Student: An arginine sits on an exposed strand of this target, with glutamates on the strand beside it. The protein is the nucleoid-associated protein RPD_0086 from Rhodopseudomonas palustris, and the binder is an antibody Fv, numbered sequentially along each chain.

Target: MADFLGMMKQAAQLQSKMKAMQAELDQIEVEGSSGGGLVQVRMSAKMEVRGVSIDPSLLKPDEGGVLEDLLVAAHADAHRKAEAAMQEKMQALTGGLGLPPGLGLG

Starting design: VH: QVQLVQSGAEVKKPGASVKVSCKASGYTFTLYYMHWVRQAPGQGLEWMGRIYPDDGETKYAPRLQDRVTMTRDTSTSTVYMELSSLRSEDTAVYYCARDGNDLTIAYWGQGTTVTVSS VL: DVVMTQSPLSLPVTLGQPASISCKSSQSSEGFNGNNELHWFQQRPGQSPRRLIYKVSNRSSGVPDRFSGSGSGTDFTLKISRVEAEDVGVYYCMQKIRILETFGQGTRLEIK

Folding the sequences together gives this model.
Amino acid sequence: MADFLGMMKQAAQLQSKMKAMQAELDQIEVEGSSGGGLVQVRMSAKMEVRGVSIDPSLLKPDEGGVLEDLLVAAHADAHRKAEAAMQEKMQALTGGLGLPPGLGLG
Amino acid sequence: QVQLVQSGAEVKKPGASVKVSCKASGYTFTLYYMHWVRQAPGQGLEWMGRIYPDDGETKYAPRLQDRVTMTRDTSTSTVYMELSSLRSEDTAVYYCARDGNDLTIAYWGQGTTVTVSS
Amino acid sequence: DVVMTQSPLSLPVTLGQPASISCKSSQSSEGFNGNNELHWFQQRPGQSPRRLIYKVSNRSSGVPDRFSGSGSGTDFTLKISRVEAEDVGVYYCMQKIRILETFGQGTRLEIK
Repeated sequence: MADFLGMMKQAAQLQSKMKAMQAELDQIEVEGSSGGGLVQVRMSAKMEVRGVSIDPSLLKPDEGGVLEDLLVAAHADAHRKAEAAMQEKMQALTGGLGLPPGLGLG
Repeated sequence: QVQLVQSGAEVKKPGASVKVSCKASGYTFTLYYMHWVRQAPGQGLEWMGRIYPDDGETKYAPRLQDRVTMTRDTSTSTVYMELSSLRSEDTAVYYCARDGNDLTIAYWGQGTTVTVSS
Repeated sequence: DVVMTQSPLSLPVTLGQPASISCKSSQSSEGFNGNNELHWFQQRPGQSPRRLIYKVSNRSSGVPDRFSGSGSGTDFTLKISRVEAEDVGVYYCMQKIRILETFGQGTRLEIK
């Protein structure tokens, strides 16, 4: 009985903290880069692309293929960093609540 | 809370190298860029470069590119800045500084004085 | 190379009066879909720098509202509405263009 009531309280706390965490993830930015900084992609920890920066040397007709490749690479780098940031915040949330692994957040 | 604690003062001769350390605590070390910024006596701030501790990717100021190396050790949450072929004009206080969530420098170490004299 | 020019380099101010510091860049700080990457730092005597303003006009936590930033393109301004004794120090602007970051030469604020 006490364990059941304790679990219900923890579930309510988790729901409240998840809402606050989503707002926090929206405020965390990461930056992916390719070509030594020639292309950069900014992304939130919620995986929302916030901006792209392209070196002017890539804005020439003959550089289109290179630009495309560097954009894909910069986006992949940003996505990896955003996933790492999100995973870290999820671990901090679950660890702060004392939940067993796998109970609701994966 | 975020803390950046740097190694102690160094005295070096011209032509030598110096390696300054910056130990980070209070946050996930691999998720934030770490910068190095120096300040010569009575002078302003000069950005030297940055490192991303997760993969070790670096970018250096063009003026220093040939002489500066930044590395990290994720097992000790420590970044290093090494400056080679020292000259007297390299005498400065060297700061490590971490980005905030907004990708702008937000947290500073206490500084490490490096003196280059014959 | 990006050059950041601050003016004035020395700014004596009477307590309680406003102060204004200009920062001009040789290149536009607009990147990432028009976002300006211009920031302001304060260094009090004997201390490490601290961030005051990021991305032109956002005050860092703990920074009094008497500090404000404005500008766009290549021209930026830091304003202090009423200078207090604790504001003595050197103020630096810094611009980020892609991954390169450049500080201005600094403005020394003193109480006359």

How do they meet?

Tutor: Every structure and outcome here is a computational prediction, and none has been measured. Heavy CDR3 and the light chain cover the target's strands around that arginine, R42, and its neighbours E29 and E31. Heavy CDR1 and CDR2 meet the target helix bearing R80, K81 and E88. Each trial is compared with the reference, the best design so far.

Student: What does heavy Y33->D do?

Tutor: Predicted affinity decreases sharply. The tyrosine hydrogen-bonds to target K81, and with aspartate the antibody has no reliable placement. An acid could pair with lysine, but this one may be too short, and it adds charge near an already acidic CDR2.

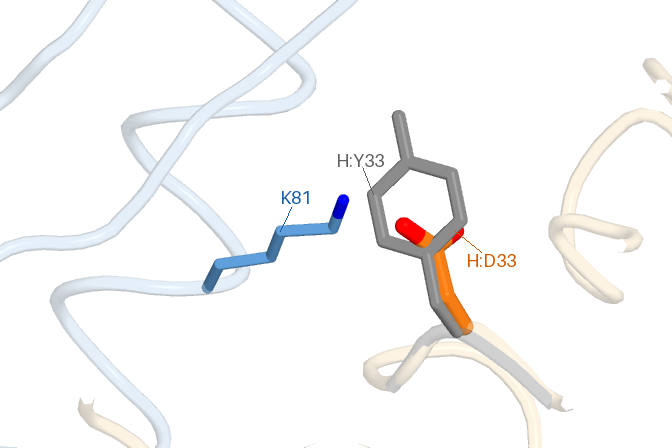
Heavy Y33->D beside target K81, with the old side chain gray, the new one orange and target residues blue. These views use one predicted model apiece and draw its polar contacts as dashes; only those that persist from model to model count as bonds in the text.

Student: And light G31->E/K96->R?

Tutor: The modelled interaction probably gets weaker. Light G31 has no steady contact, while light K96 forms a salt bridge with target E31. The new arrangement is too uncertain to explain the result or implicate either swap.

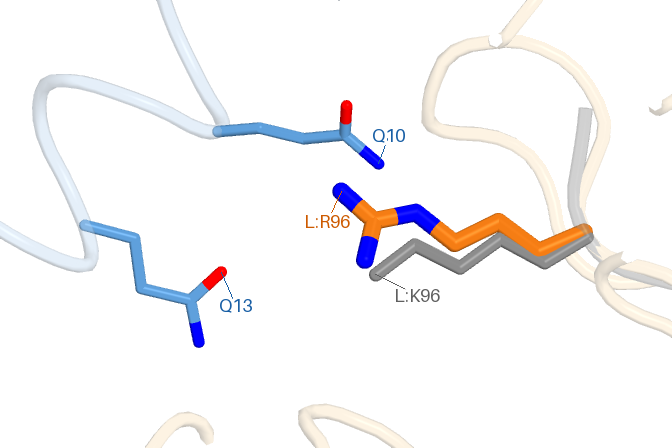
Light K96->R, shown with target Q10 and Q13.

Student: What about light F32->N/I99->R?

Tutor: That design is less likely to bind, by the model. Light F32 lies across target Q40, R42 and G51 through S53, whereas asparagine reaches only S53. The arginine keeps light I99's contact with target Q40 and adds G37, but light E37 loses its salt bridge to target R42. Losing the ring's coverage is a plausible cause, though the swaps are not separated.

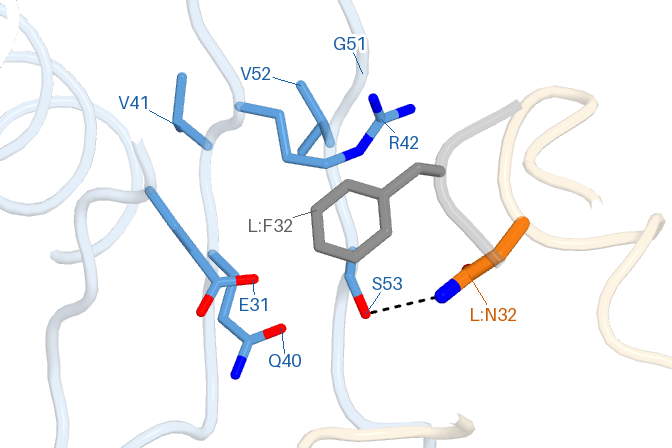
Light F32->N against target Q40, R42, V52 and S53.

Student: How does heavy L103->I/light F32->S fare?

Tutor: Predicted affinity increases slightly, making this the reference. Isoleucine, in heavy CDR3, still rests against target V30, E31 and R42. Serine trades the ring's packing for a hydrogen bond to the backbone of target V52, and heavy K59 gains one to the backbone of target G36. Neither swap can take the credit alone.

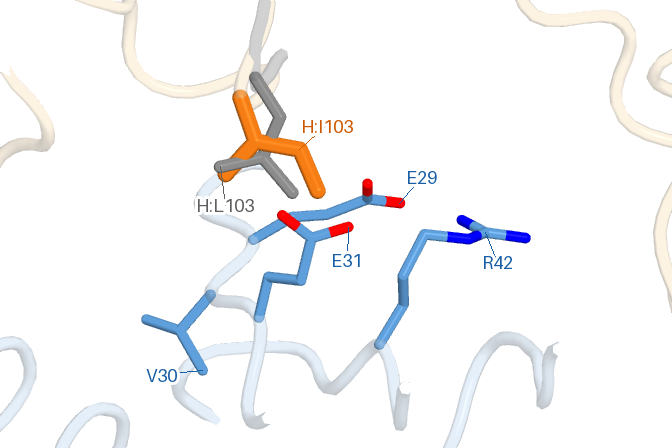
Heavy L103->I among target E29, V30, E31 and R42.

Student: From there, heavy I103->L/light N33->Y?

Tutor: Predicted affinity is about unchanged, so the reference stays. Light N33 hydrogen-bonds to the backbone of target R50; tyrosine instead bonds to target E31 and spreads over the strands. Leucine sits much as isoleucine does. Meanwhile, heavy T28 loses its hydrogen bond to target E88, so gains and losses may cancel.

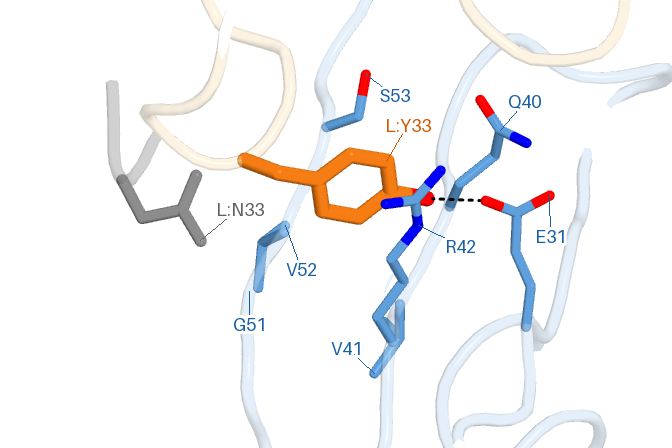
Light N33->Y with target E31, Q40, R42 and V52.

Student: What comes of heavy I103->H/light N35->W?

Tutor: The modelled interaction gets weaker. Histidine hydrogen-bonds to target E29 and R42 but gives up packing on V30 and E31. Tryptophan covers much of the strand surface, where asparagine only grazes target R42. The added contacts do not explain the decline; burying a polar ring at heavy 103 might.

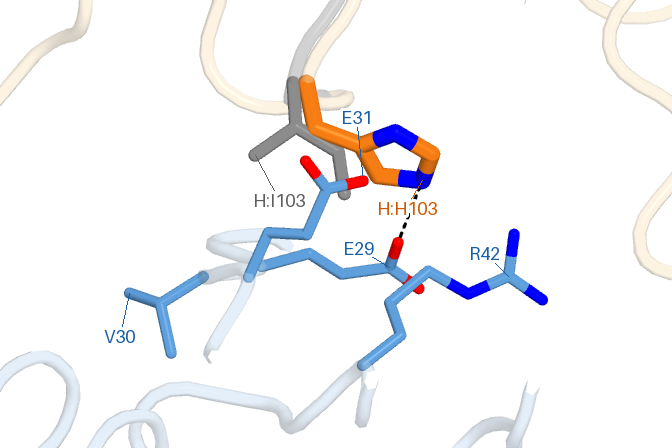
Heavy I103->H beside target E29, V30, E31 and R42.

Student: And heavy L31->S?

Tutor: By the model, binding becomes far less likely. Leucine lies against A84, A85 and E88 on the target helix, and with serine no dependable pose emerges. Those alanines offer a nonpolar patch that a small polar side chain presumably cannot cover.

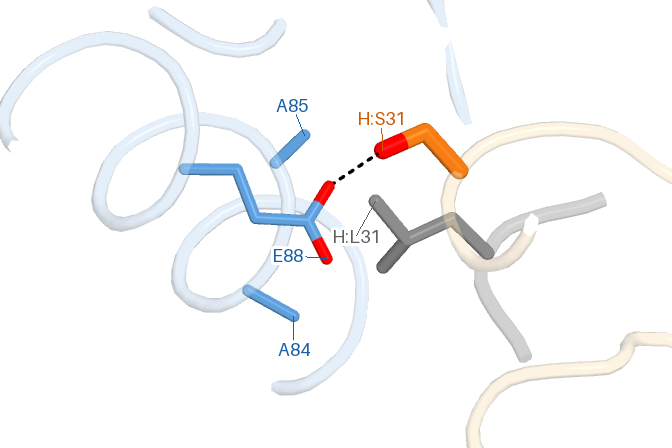
Heavy L31->S facing target A84, A85 and E88.

Student: What happens with light S32->M/N33->E/E37->D?

Tutor: Predicted affinity decreases. Methionine reaches target L59 and glutamate hydrogen-bonds to target S53, but the bonds to the target backbone at V52 and R50 disappear. Light 37 goes from brushing target R42 to no steady contact. The lost backbone bonds may outweigh the gains.

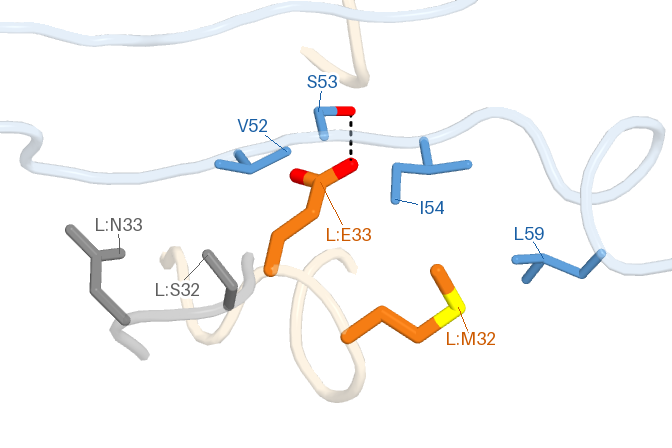
Light S32->M/N33->E near target V52, S53, I54 and L59.

Student: What about light N33->Y alone?

Tutor: The modelled interaction gets slightly stronger, and this becomes the reference. In place of asparagine's backbone bond, tyrosine hydrogen-bonds to target E31 and covers Q40 through R42, G51 and S53. Light E37 also regains its salt bridge to target R42. A broad ring with a polar tip seems to suit this surface. Since the same swap with heavy L103 brings no gain, isoleucine may have a small edge.

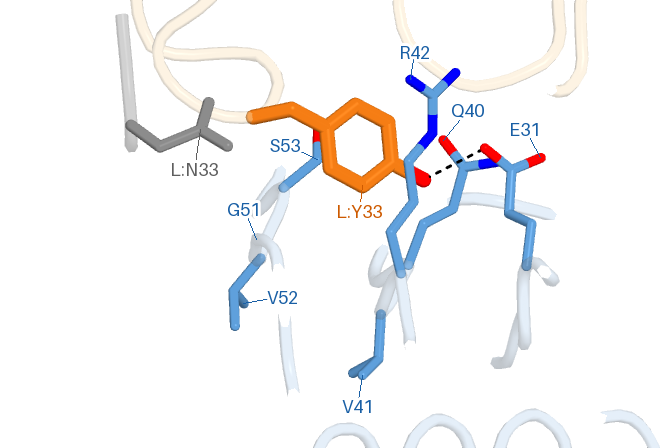
Light N33->Y against target E31, Q40, R42 and S53.

Student: And heavy I103->H by itself?

Tutor: There is a large decrease in predicted affinity. Isoleucine nestles against target E29, V30, E31 and R42, while histidine leaves the complex without a trustworthy pose. This position apparently needs an aliphatic side chain despite its charged surroundings, which also fits the earlier histidine trial.

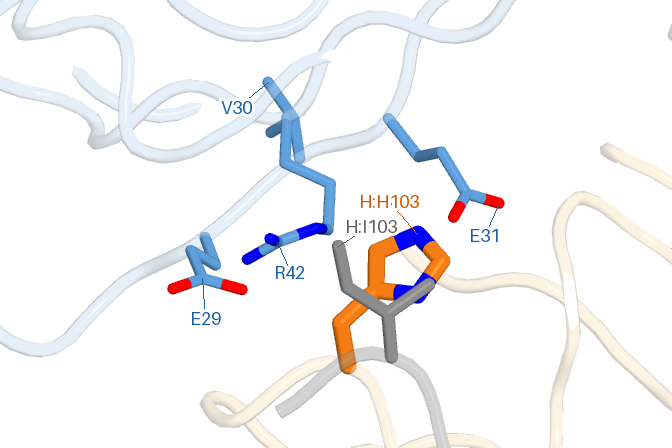
Heavy I103->H with target E29, V30, E31 and R42.

Student: How about light Y33->V/R98->H/I99->H?

Tutor: The design is much less likely to bind, by the model. Besides removing the tyrosine, the swaps replace light R98, which pairs with target D55, and light I99, which touches target G37 and Q40. No convincing placement remains, and the blame cannot be divided.

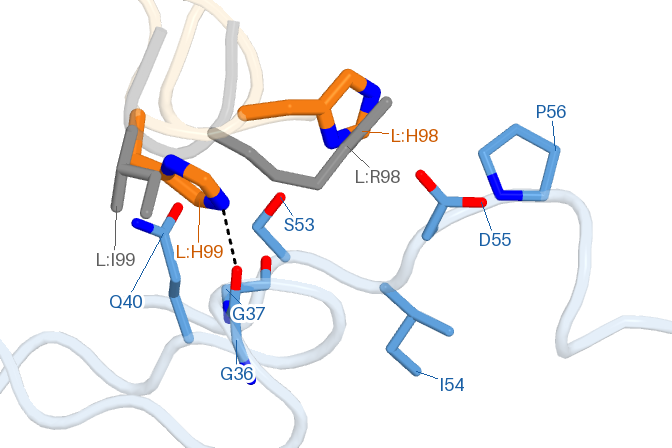
Light R98->H/I99->H near target G37, Q40 and D55.

Student: What does heavy I103->L/light Y33->G give?

Tutor: A weaker modelled interaction. Leucine touches the same target residues as isoleucine, but glycine merely skims target R50, and light E37's salt bridge goes. The missing tyrosine is the likelier cause.

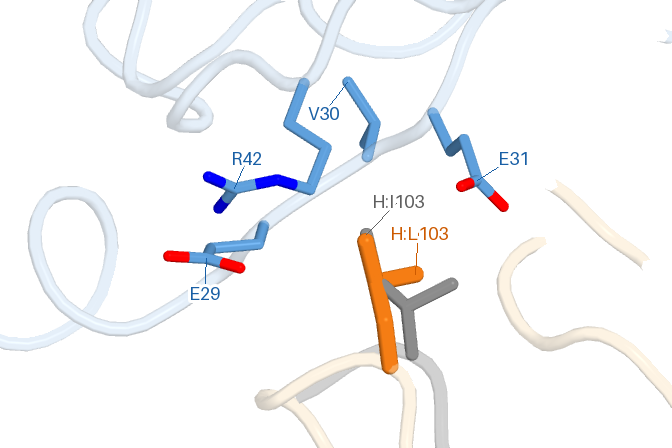
Heavy I103->L among target E29, V30, E31 and R42.

Student: And light E37->D/I99->F?

Tutor: Predicted affinity decreases. The shorter acid hardly reaches target R42, while phenylalanine still touches target Q40 but loses the backbone hydrogen bond to it and the contact with G37. The antibody shifts, and heavy T28 leaves target E88. Perhaps the ring is too bulky there.

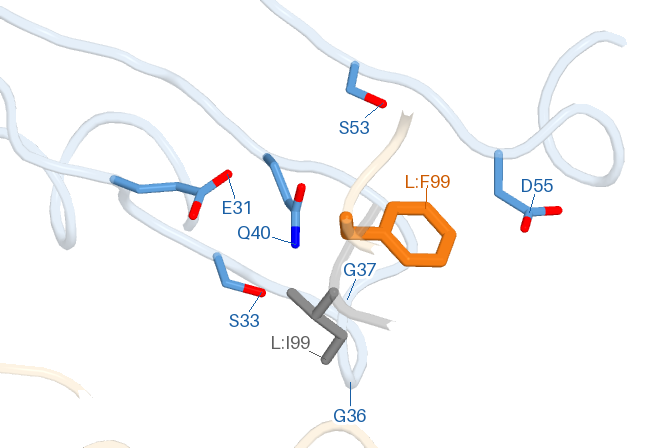
Light I99->F beside target G36, G37 and Q40.

Student: What about light G31->E/S32->F/E37->D?

Tutor: The modelled interaction gets stronger, and this becomes the reference. Serine only brushes target S53, whereas phenylalanine settles on target I54 and L59, a different patch from the one it covers at the start. Light D37 keeps the salt bridge to target R42, light Y33 stops packing on that arginine, and light E31 has no steady contact. The new hydrophobic packing is a plausible explanation, though no trial isolates it.

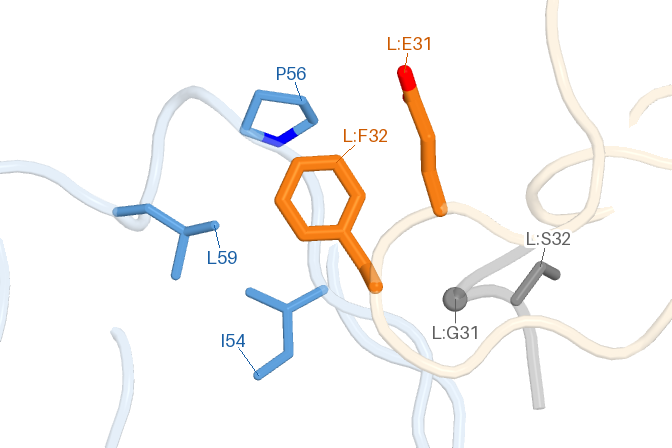
Light G31->E/S32->F near target I54, P56 and L59.

Student: Which design is best overall?

Tutor: That one, carrying heavy L103->I and light G31->E/N33->Y/E37->D, with light F32 restored. Its predicted affinity is far above the starting design's, with moderate confidence in the interface.

Final design: VH: QVQLVQSGAEVKKPGASVKVSCKASGYTFTLYYMHWVRQAPGQGLEWMGRIYPDDGETKYAPRLQDRVTMTRDTSTSTVYMELSSLRSEDTAVYYCARDGNDITIAYWGQGTTVTVSS VL: DVVMTQSPLSLPVTLGQPASISCKSSQSSEEFYGNNDLHWFQQRPGQSPRRLIYKVSNRSSGVPDRFSGSGSGTDFTLKISRVEAEDVGVYYCMQKIRILETFGQGTRLEIK

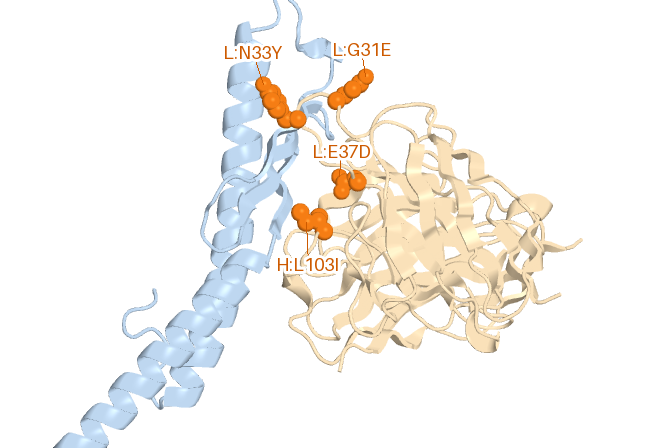
The whole final complex, with the target pale blue, the binder pale orange and side chains that differ from the start as orange spheres.

Student: So what does this target want from a binder?

Tutor: Along the target helix, the predictions favor nonpolar heavy L31 over the alanines and heavy Y33 at target K81, with heavy D54 and D55 pairing with target R80. On the strands, they favor an aliphatic residue at heavy 103 and, more tentatively, aromatics at light 32 and 33. Complementary charges surround these: light D37, K55, K96 and R98 meet target R42, E29, E31 and D55, respectively.

The clearest things to avoid are serine at heavy 31, aspartate at heavy 33 and histidine at heavy 103. The predictions also lean toward leaving light K96, R98 and I99 alone, although those are only ever swapped alongside other residues.